# Editing a minibinder against a Streptomyces phosphohexomutase domain protein

The chemical problem at this site was to cover a mixed surface, where greasy side chains lay among polar groups and stretches of backbone. Burying the greasy parts is generally favorable, but any polar group buried with them needs a partner to replace its water.

The target was an alpha-D-phosphohexomutase alpha/beta/alpha domain-containing protein from Streptomyces, and the binder was a 68-residue helical miniprotein. All structures were computed, and each effect came from comparing predicted interfaces, with nothing measured.

Target: MVADLSQLVKAYDVRGVVPDQWDESLAELFGAAFVQVTAADAIVIGHDMRPTSPGLSGAFARGAAARGADVTLIGLCSTDQLYYASGALDLPGAMFTASHNPAQYNGIKMCRAGAAPVGQDTGLREIRTLVEQWSEGAPQPPRPPPPARSRNGTPSPITRPTSWPWSTSHPSAP

Starting binder: QEKMTLEELKEYLKENNVYFSNFLKNPRYSPERREKLKEVFKPILQGYAKDGLVDEDIVEELEKELFN

Predicted complex (target, then binder):
């Protein structure tokens, strides 16, 4: 059980070897912690072309959604494109990338709405603390009820439609 | 270099966690928010054509399906 994420959570990002230092289970906890710390109603997520990026970003999205946030997955993009999306949509965001690191690495660059970086003094320390606690078995607090605006859309003839016009489900891990 | 068909592009996007429909059709989002979404997604899709993954005509066809 990982109780100390000091080698994973850096000054301004999350970065480490997959799956040795972190995996989709931790990514899911990071997604939940990100929503908890930012108090976000909605977020945007993108990822780079690394083989682990779709799985990690999907797990992060599941964790965020479990905390009540709407999640927009913009898929394969550059870091600048994710930041543009955060600014244009006025949403907190997360980009899965490890830039120049070897292929086994992945990481998360998180921002608040307007592409404002999340670093140690602006929420990353708190995110790390929550992920450490939850990875050790501490229960997550109850998720808050959805905002009143989201309840206005609740009566839908399609309760859980496909995410795509041509798809009935999210991709699953093999 | 092999370029994707429209159906291959759709599968590629699905495999890479690109889920437009919850976002573009979400009744909680204003028309202004939906226009900003188009501004976010169009350059990303056009980048796939610029990178040689798909022909520009296929990207235009997908954009019509998603944004119209």
């Amino acid at each position: 059980m990982v109780a100390d994420l000091s080698q994973l959570v850096k000054a301004y990002d999350v970065r480490g070897v997959v799956p040795d230092q972190w995996d989709e289970s931790l990514a899911e906890l990071f997604g939940a912690a990100f929503v908890q710390v930012t108090a976000a109603d909605a977020i945007v997520i993108g990822h780079d072309m690394r083989p682990t990026s779709p799985g990690l970003s999907g797990a992060f999205a599941r964790g965020a959604a479990a905390r009540g946030a709407d999640v927009t997955l913009i898929g394969l993009c550059s870091t600048d494109q994710l930041y543009y999306a955060s600014g244009a949509l006025d949403l907190p965001g997360a980009m899965f990338t490890a830039s120049h690191n070897p292929a086994q690495y992945n990481g998360i660059k998180m921002c608040r709405a307007g592409a404002a970086p999340v670093g140690q003094d602006t929420g990353l320390r708190e995110i790390r603390t929550l992920v450490e606690q939850w990875s050790e078995g501490a229960p997550q607090p109850p998720r808050p009820p959805p905002p009143a605006r989201s309840r206005n859309g609740t009566p839908s003839p399609i309760t859980r439609p496909t995410s795509w016009p041509w798809s009935t489900s999210h991709p699953s891990a093999p | 270099q092999e370029k994707m068909t429209l159906e291959e592009l759709k599968e590629y996007l699905k495999e890479n966690n690109v889920y437009f429909s919850n976002f573009l059709k979400n009744p909680r989002y204003s028309p202004e928010r939906r226009e900003k979404l188009k501004e976010v997604f169009k350059p990303i899709l056009q980048g796939y054509a610029k990178d040689g993954l798909v022909d520009e005509d296929i990207v235009e066809e997908l954009e019509k399906e998603l944004f119209n």

Each round made changes to the parent, the best design so far. Residues belong to the binder unless marked as the target's.

## Round 1: E15V+P27I+R28I+I44E

E15 grazed target P54 and P171, P27 had no stable partner, R28 formed a salt bridge with target D70, and I44 packed against target I74, C77 and Q81.

Together, these changes made for a worse predicted binder, with no reliable pose. Putting a carboxylate against target I74 and removing the salt bridge were both plausible costs, though neither was isolated.

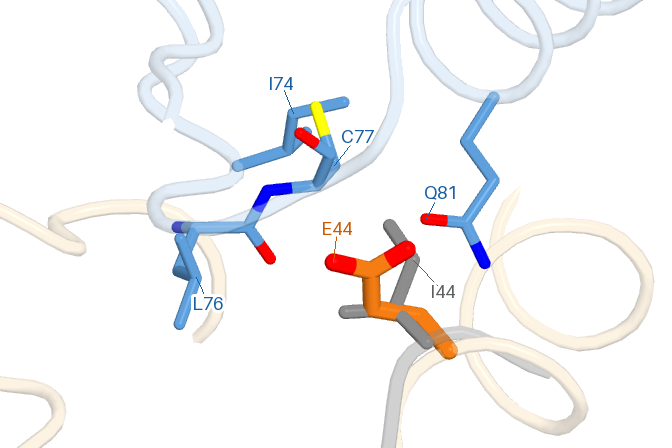
I44E laid onto the parent's pose near target I74, L76, C77 and Q81, with the old side chain gray, the new one orange and target residues blue. Throughout, dashed lines are the polar contacts of just the one model drawn; the text counts only contacts that most of the models share.

## Round 2: K10R+Y12F+F23H+K36R

K10 rested on target W166 and F23 on target T72. Y12 only brushed target L76, as K36 did target A88 and L89.

This variant performed far better than the parent in the prediction and replaced it. The pose shifted, F12 packed against target L76, and H23 added a hydrogen bond to the target L73 backbone. R10 had no lasting contact, and R36 stayed marginal. Y29 took over from R28 as the partner of target D70. A greasier ring at 12 and a hydrogen-bonding ring at 23 may both have helped, but the credit belonged to the set.

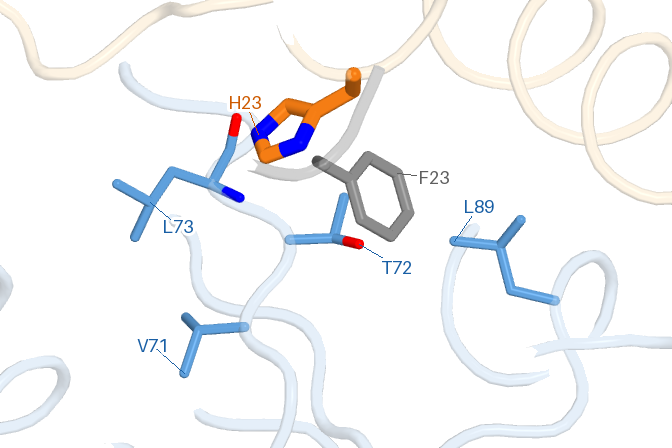
F23H beside target V71, T72, L73 and L89.

## Round 3: F12V+N16D+E39F+V40L

F12 and N16 both lay against target L76, and N16 also contacted target H47, including through a backbone hydrogen bond. E39 skimmed target Y84, while V40 packed against target Y84, A85 and L89.

The combination was predicted to hurt binding badly, and no dependable pose emerged. Valine may have been too short at 12, or leucine too bulky at 40.

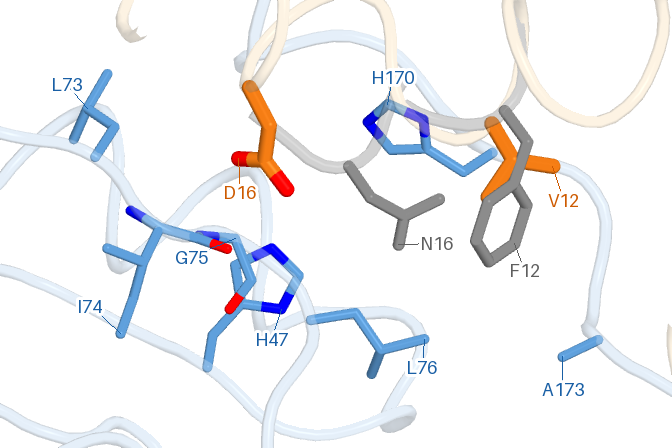
N16D and F12V laid onto the parent's pose, near target H47, G75 and L76.

## Round 4: I44V

I44 reached target I74, C77 and Q81.

Trimming it to valine left predicted binding about unchanged, so the parent stayed. V44 retained only target Q81, and N16 lost touch with target L76. Apparently this position could spare a methyl group.

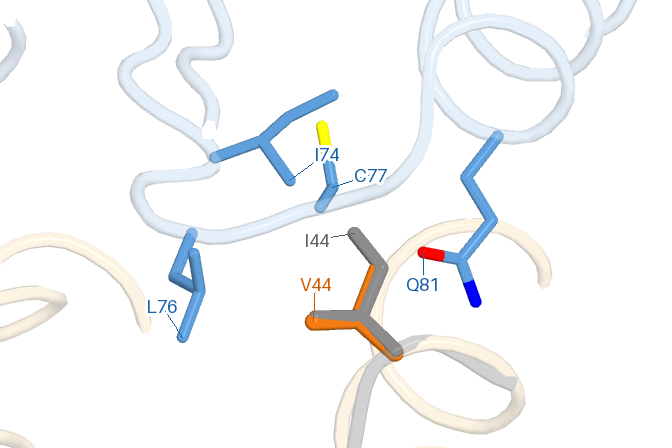
I44V with target I74, L76, C77 and Q81.

## Round 5: Q1N

Q1, at the N-terminus, had no consistent target contact.

The Q1N variant performed on par with the parent in the model and was not kept. N1 found no partner either, as one might expect from swapping amides at a free end.

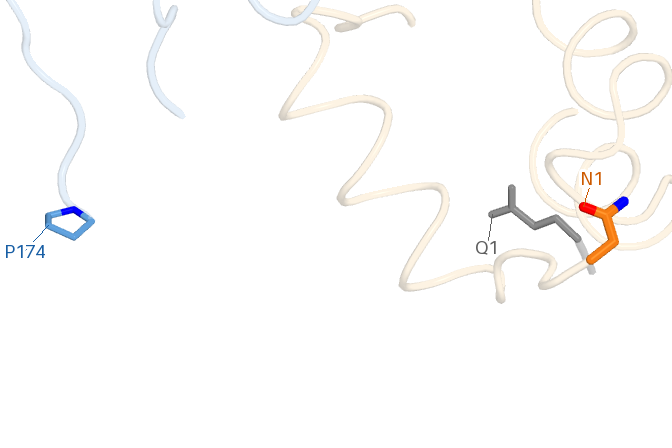
Q1N shown with target P174.

## Round 6: F12Q+V40A

F12 covered target L76, and V40 sat against target Y84, A85 and L89.

This pair was computed to hurt binding severely, leaving no trustworthy pose. Both changes removed hydrophobic surface from a contact, so either could have been responsible.

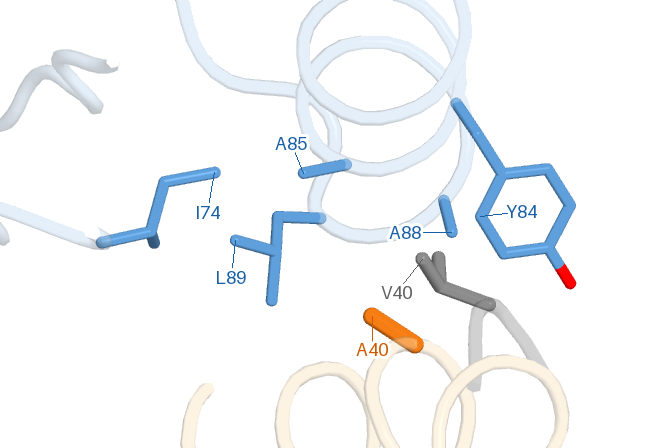
V40A among target I74, Y84, A85, A88 and L89.

## Round 7: V18L+L37R+E39N+Y48L

V18 touched target G75, L37 met target L89, and E39 grazed target Y84. Y48 packed against target L76 and hydrogen-bonded to its backbone.

The result was a far worse predicted binder that could not be placed reliably. Likely costs included a charge facing target L89 and the loss of the Y48 hydroxyl.

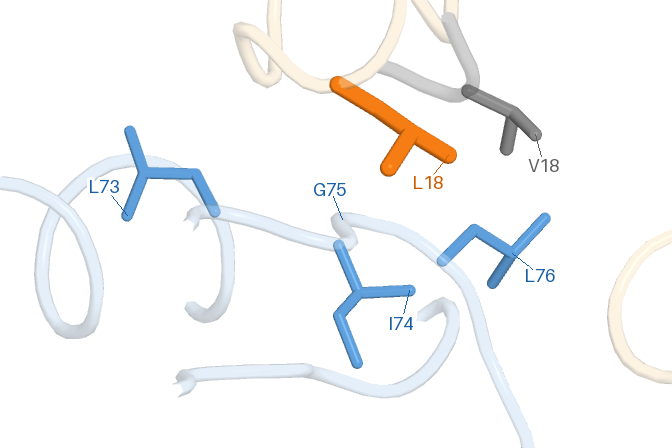
V18L near target L73, I74, G75 and L76.

## Round 8: P43R+I44F

P43 lightly touched target Q81, and I44 lay against target I74, C77 and Q81.

The variant performed far below the parent in the prediction, with no clear pose. A phenyl ring may have overfilled a space that took isoleucine or valine, although P43R could also have mattered.

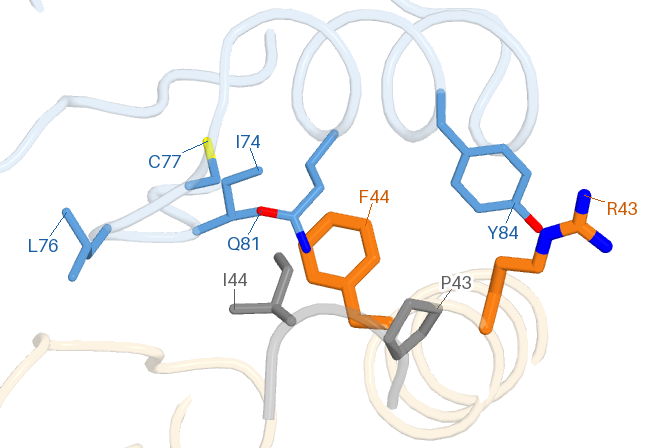
I44F and P43R with target I74, L76, C77, Q81 and Y84.

## Round 9: F20M

F20 packed against target I74.

Methionine here was predicted to help binding, and this variant became the parent. M20 only brushed target I74. As the pose shifted, M4 met target M49, while N16 lost its contacts with target H47 and L76. The local contact did not explain the gain, but a flexible side chain may have let the binder settle better.

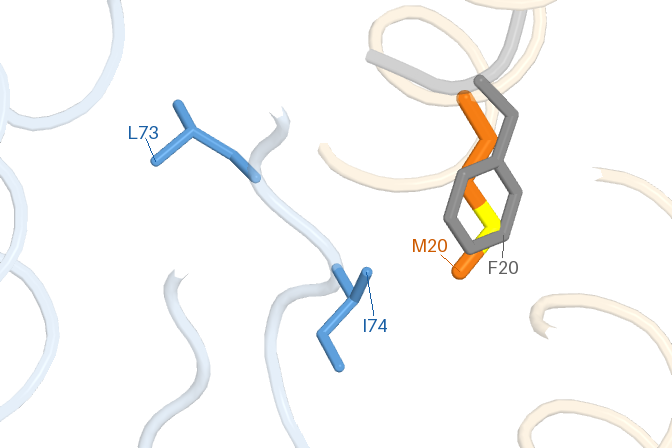
F20M beside target L73 and I74.

## Round 10: E2T+F12L+K25R+L37V

E2 touched target A103, and K25 had no regular partner. F12 now lay against target H47, G75, L76 and W166, and L37 against target L89.

These changes made for a much poorer predicted binder, without a reliable pose. Shrinking the side chains at 12 and 37 may have loosened both helices' packing against the target.

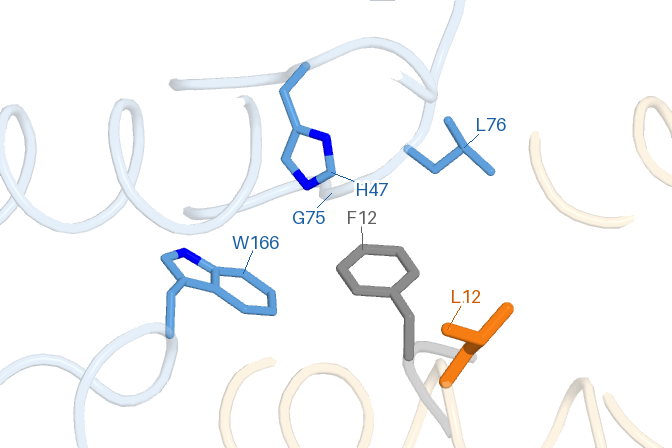
F12L laid onto the parent's pose, with target H47, G75, L76 and W166.

## Round 11: L9F+P27K+Y29F+V40I

L9 skimmed target M49 and L76, and P27 had no stable contact. Y29 packed against and hydrogen-bonded to target D70, while V40 met target Y84, A85 and L89.

In the model, this variant performed far worse than the parent. It adopted a different pose, with neither F9 nor K27 engaged. F29 touched target A42 and D70 without a hydrogen bond, and I40 kept target A85 and L89 but not Y84. The missing hydroxyl and the extra bulk at 40 were both suspects.

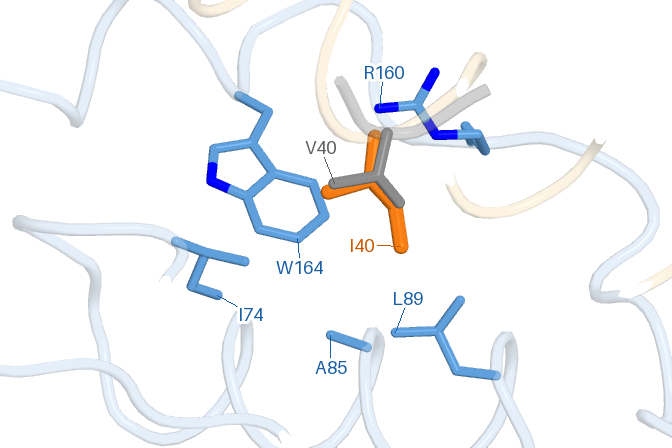
V40I with the old binder laid onto the new pose, near target I74, A85, L89, R160 and W164.

## Round 12: N22A

N22 made no persistent contact with the target.

Alanine here was predicted to hurt binding. A22 made no contact either, and M4 came away from target M49. Nothing local explained the loss, so the effect was presumably indirect.

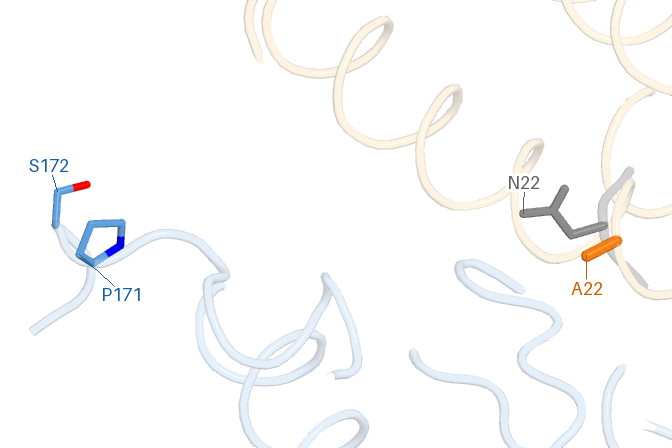
N22A shown with target P171 and S172.

## Round 13: Y48F

Y48 lay against target L76 and hydrogen-bonded to its backbone.

Y48F made for a far worse predicted binder, with no dependable pose. Because only the hydroxyl was removed, this was good evidence that its hydrogen bond helped anchor the binder. It also fitted the result with Y48L in round 7.

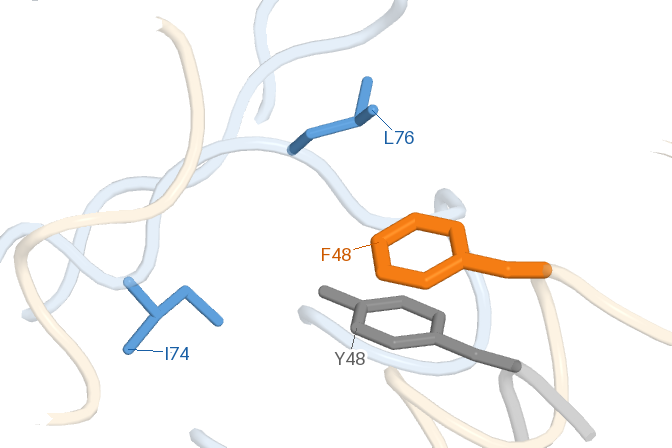
Y48F beside target I74 and L76.

## Round 14: E39N+F41H

E39 brushed target Y84, and F41 packed against target I74.

The pair performed worse than the parent in the prediction. Both new residues kept those contacts, but the pose shifted. N16 regained target H47, while M4, Y19 and Y29 lost packing against target M49, P165 and D70, respectively. A polar imidazole may have suited the target's isoleucine less well than a phenyl ring.

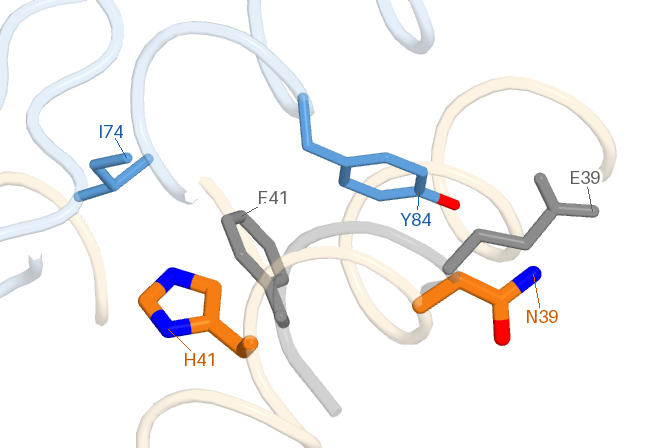
F41H and E39N with target I74 and Y84.

## Round 15: R28K+G47S

R28 made a backbone hydrogen bond with target T154 but sat near the like-charged target R160. G47 had no steady partner.

These changes were predicted to help binding and were carried forward. In a shifted pose, K28 grazed target P155, S156 and I158, and S47 hydrogen-bonded to target Q81. The gain could have come from that bond, from easing the repulsion, or from both.

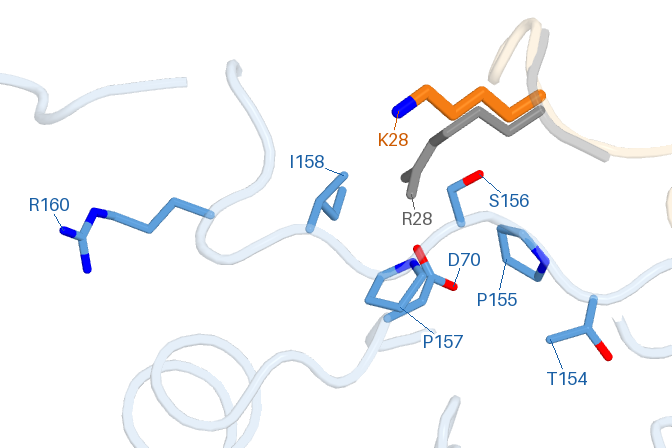
R28K near target D70, T154, P155, S156, I158 and R160.

## Round 16: Y29F+R36K

Y29 packed against and hydrogen-bonded to target D70, and R36 rested on target A88.

The two made for a far worse predicted binder. F29 had no stable contact, and K36 only skimmed target A88 and L89. Phenylalanine cannot donate a hydrogen bond to a carboxylate, which probably contributed, though R36K was not tested alone.

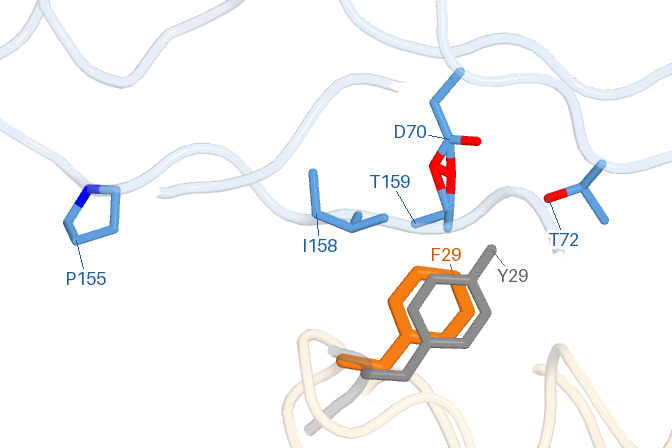
Y29F with target D70, T72, P155, I158 and T159.

## Round 17: Y19D+Y29F

Y19 packed against target L73 and P165, and Y29 was paired with target D70.

This variant performed below the parent in the model. D19 lost its contacts, and F29 just reached target T72. The pose shifted, bringing N17 into a hydrogen bond with the target P54 backbone and V40 onto target I74. Those gains apparently did not make up for the two tyrosines.

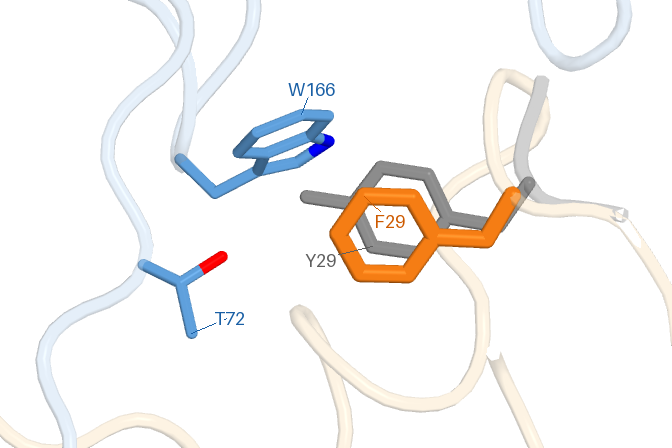
Y29F with the old binder laid onto the new pose, near target T72 and W166.

## Round 18: R33Y

R33 hydrogen-bonded to target T72.

Tyrosine here was predicted to hurt binding. Y33 packed against target L89 and R151 instead, and in the shifted pose N17 met target L73 while Y29 stopped packing against target D70. The added packing seemed a poor trade for the hydrogen bond.

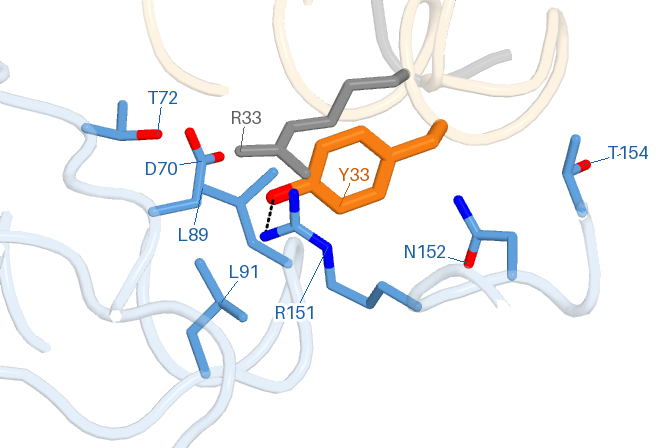
R33Y with target D70, T72, L89, L91 and R151.

## What this target wanted from a binder

The best design came from round 15 and carried K10R+Y12F+F20M+F23H+R28K+K36R+G47S. Its interface was modelled with confidence, and it was predicted to bind far better than the start.

Final binder: QEKMTLEELREFLKENNVYMSNHLKNPKYSPERRERLKEVFKPILQSYAKDGLVDEDIVEELEKELFN

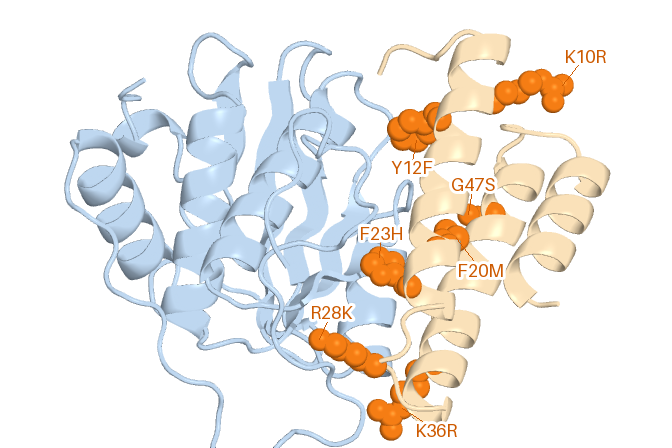
The final complex, with the target pale blue, the binder pale orange and side chains that differ from the start as orange spheres.

The predictions favored hydrophobic packing held in register by hydrogen bonds. On the first helix, that meant F12 against target H47, P54 and L76, and Y19 against target L73 and P165. On the second, L37 and V40 covered the patch around target L89, while F41 and an aliphatic residue at 44 faced target I74 and Q81. Isoleucine and valine did about equally well at 44, and methionine beat phenylalanine at 20.

Among the polar contacts, single changes gave the clearest support to Y48, bonded to the target L76 backbone, and R33, bonded to target T72. Grouped changes also favored Y29 for target D70, H23 for the target L73 backbone and S47 for target Q81.

The predictions argued against removing the hydroxyl at 48 or 29, and against alanine at 22. With less certainty, since these changes came in groups, they also disfavored a nonaromatic residue at 12, resizing V40, charge at 19, 37 or 44, histidine at 41 and a large ring at 44.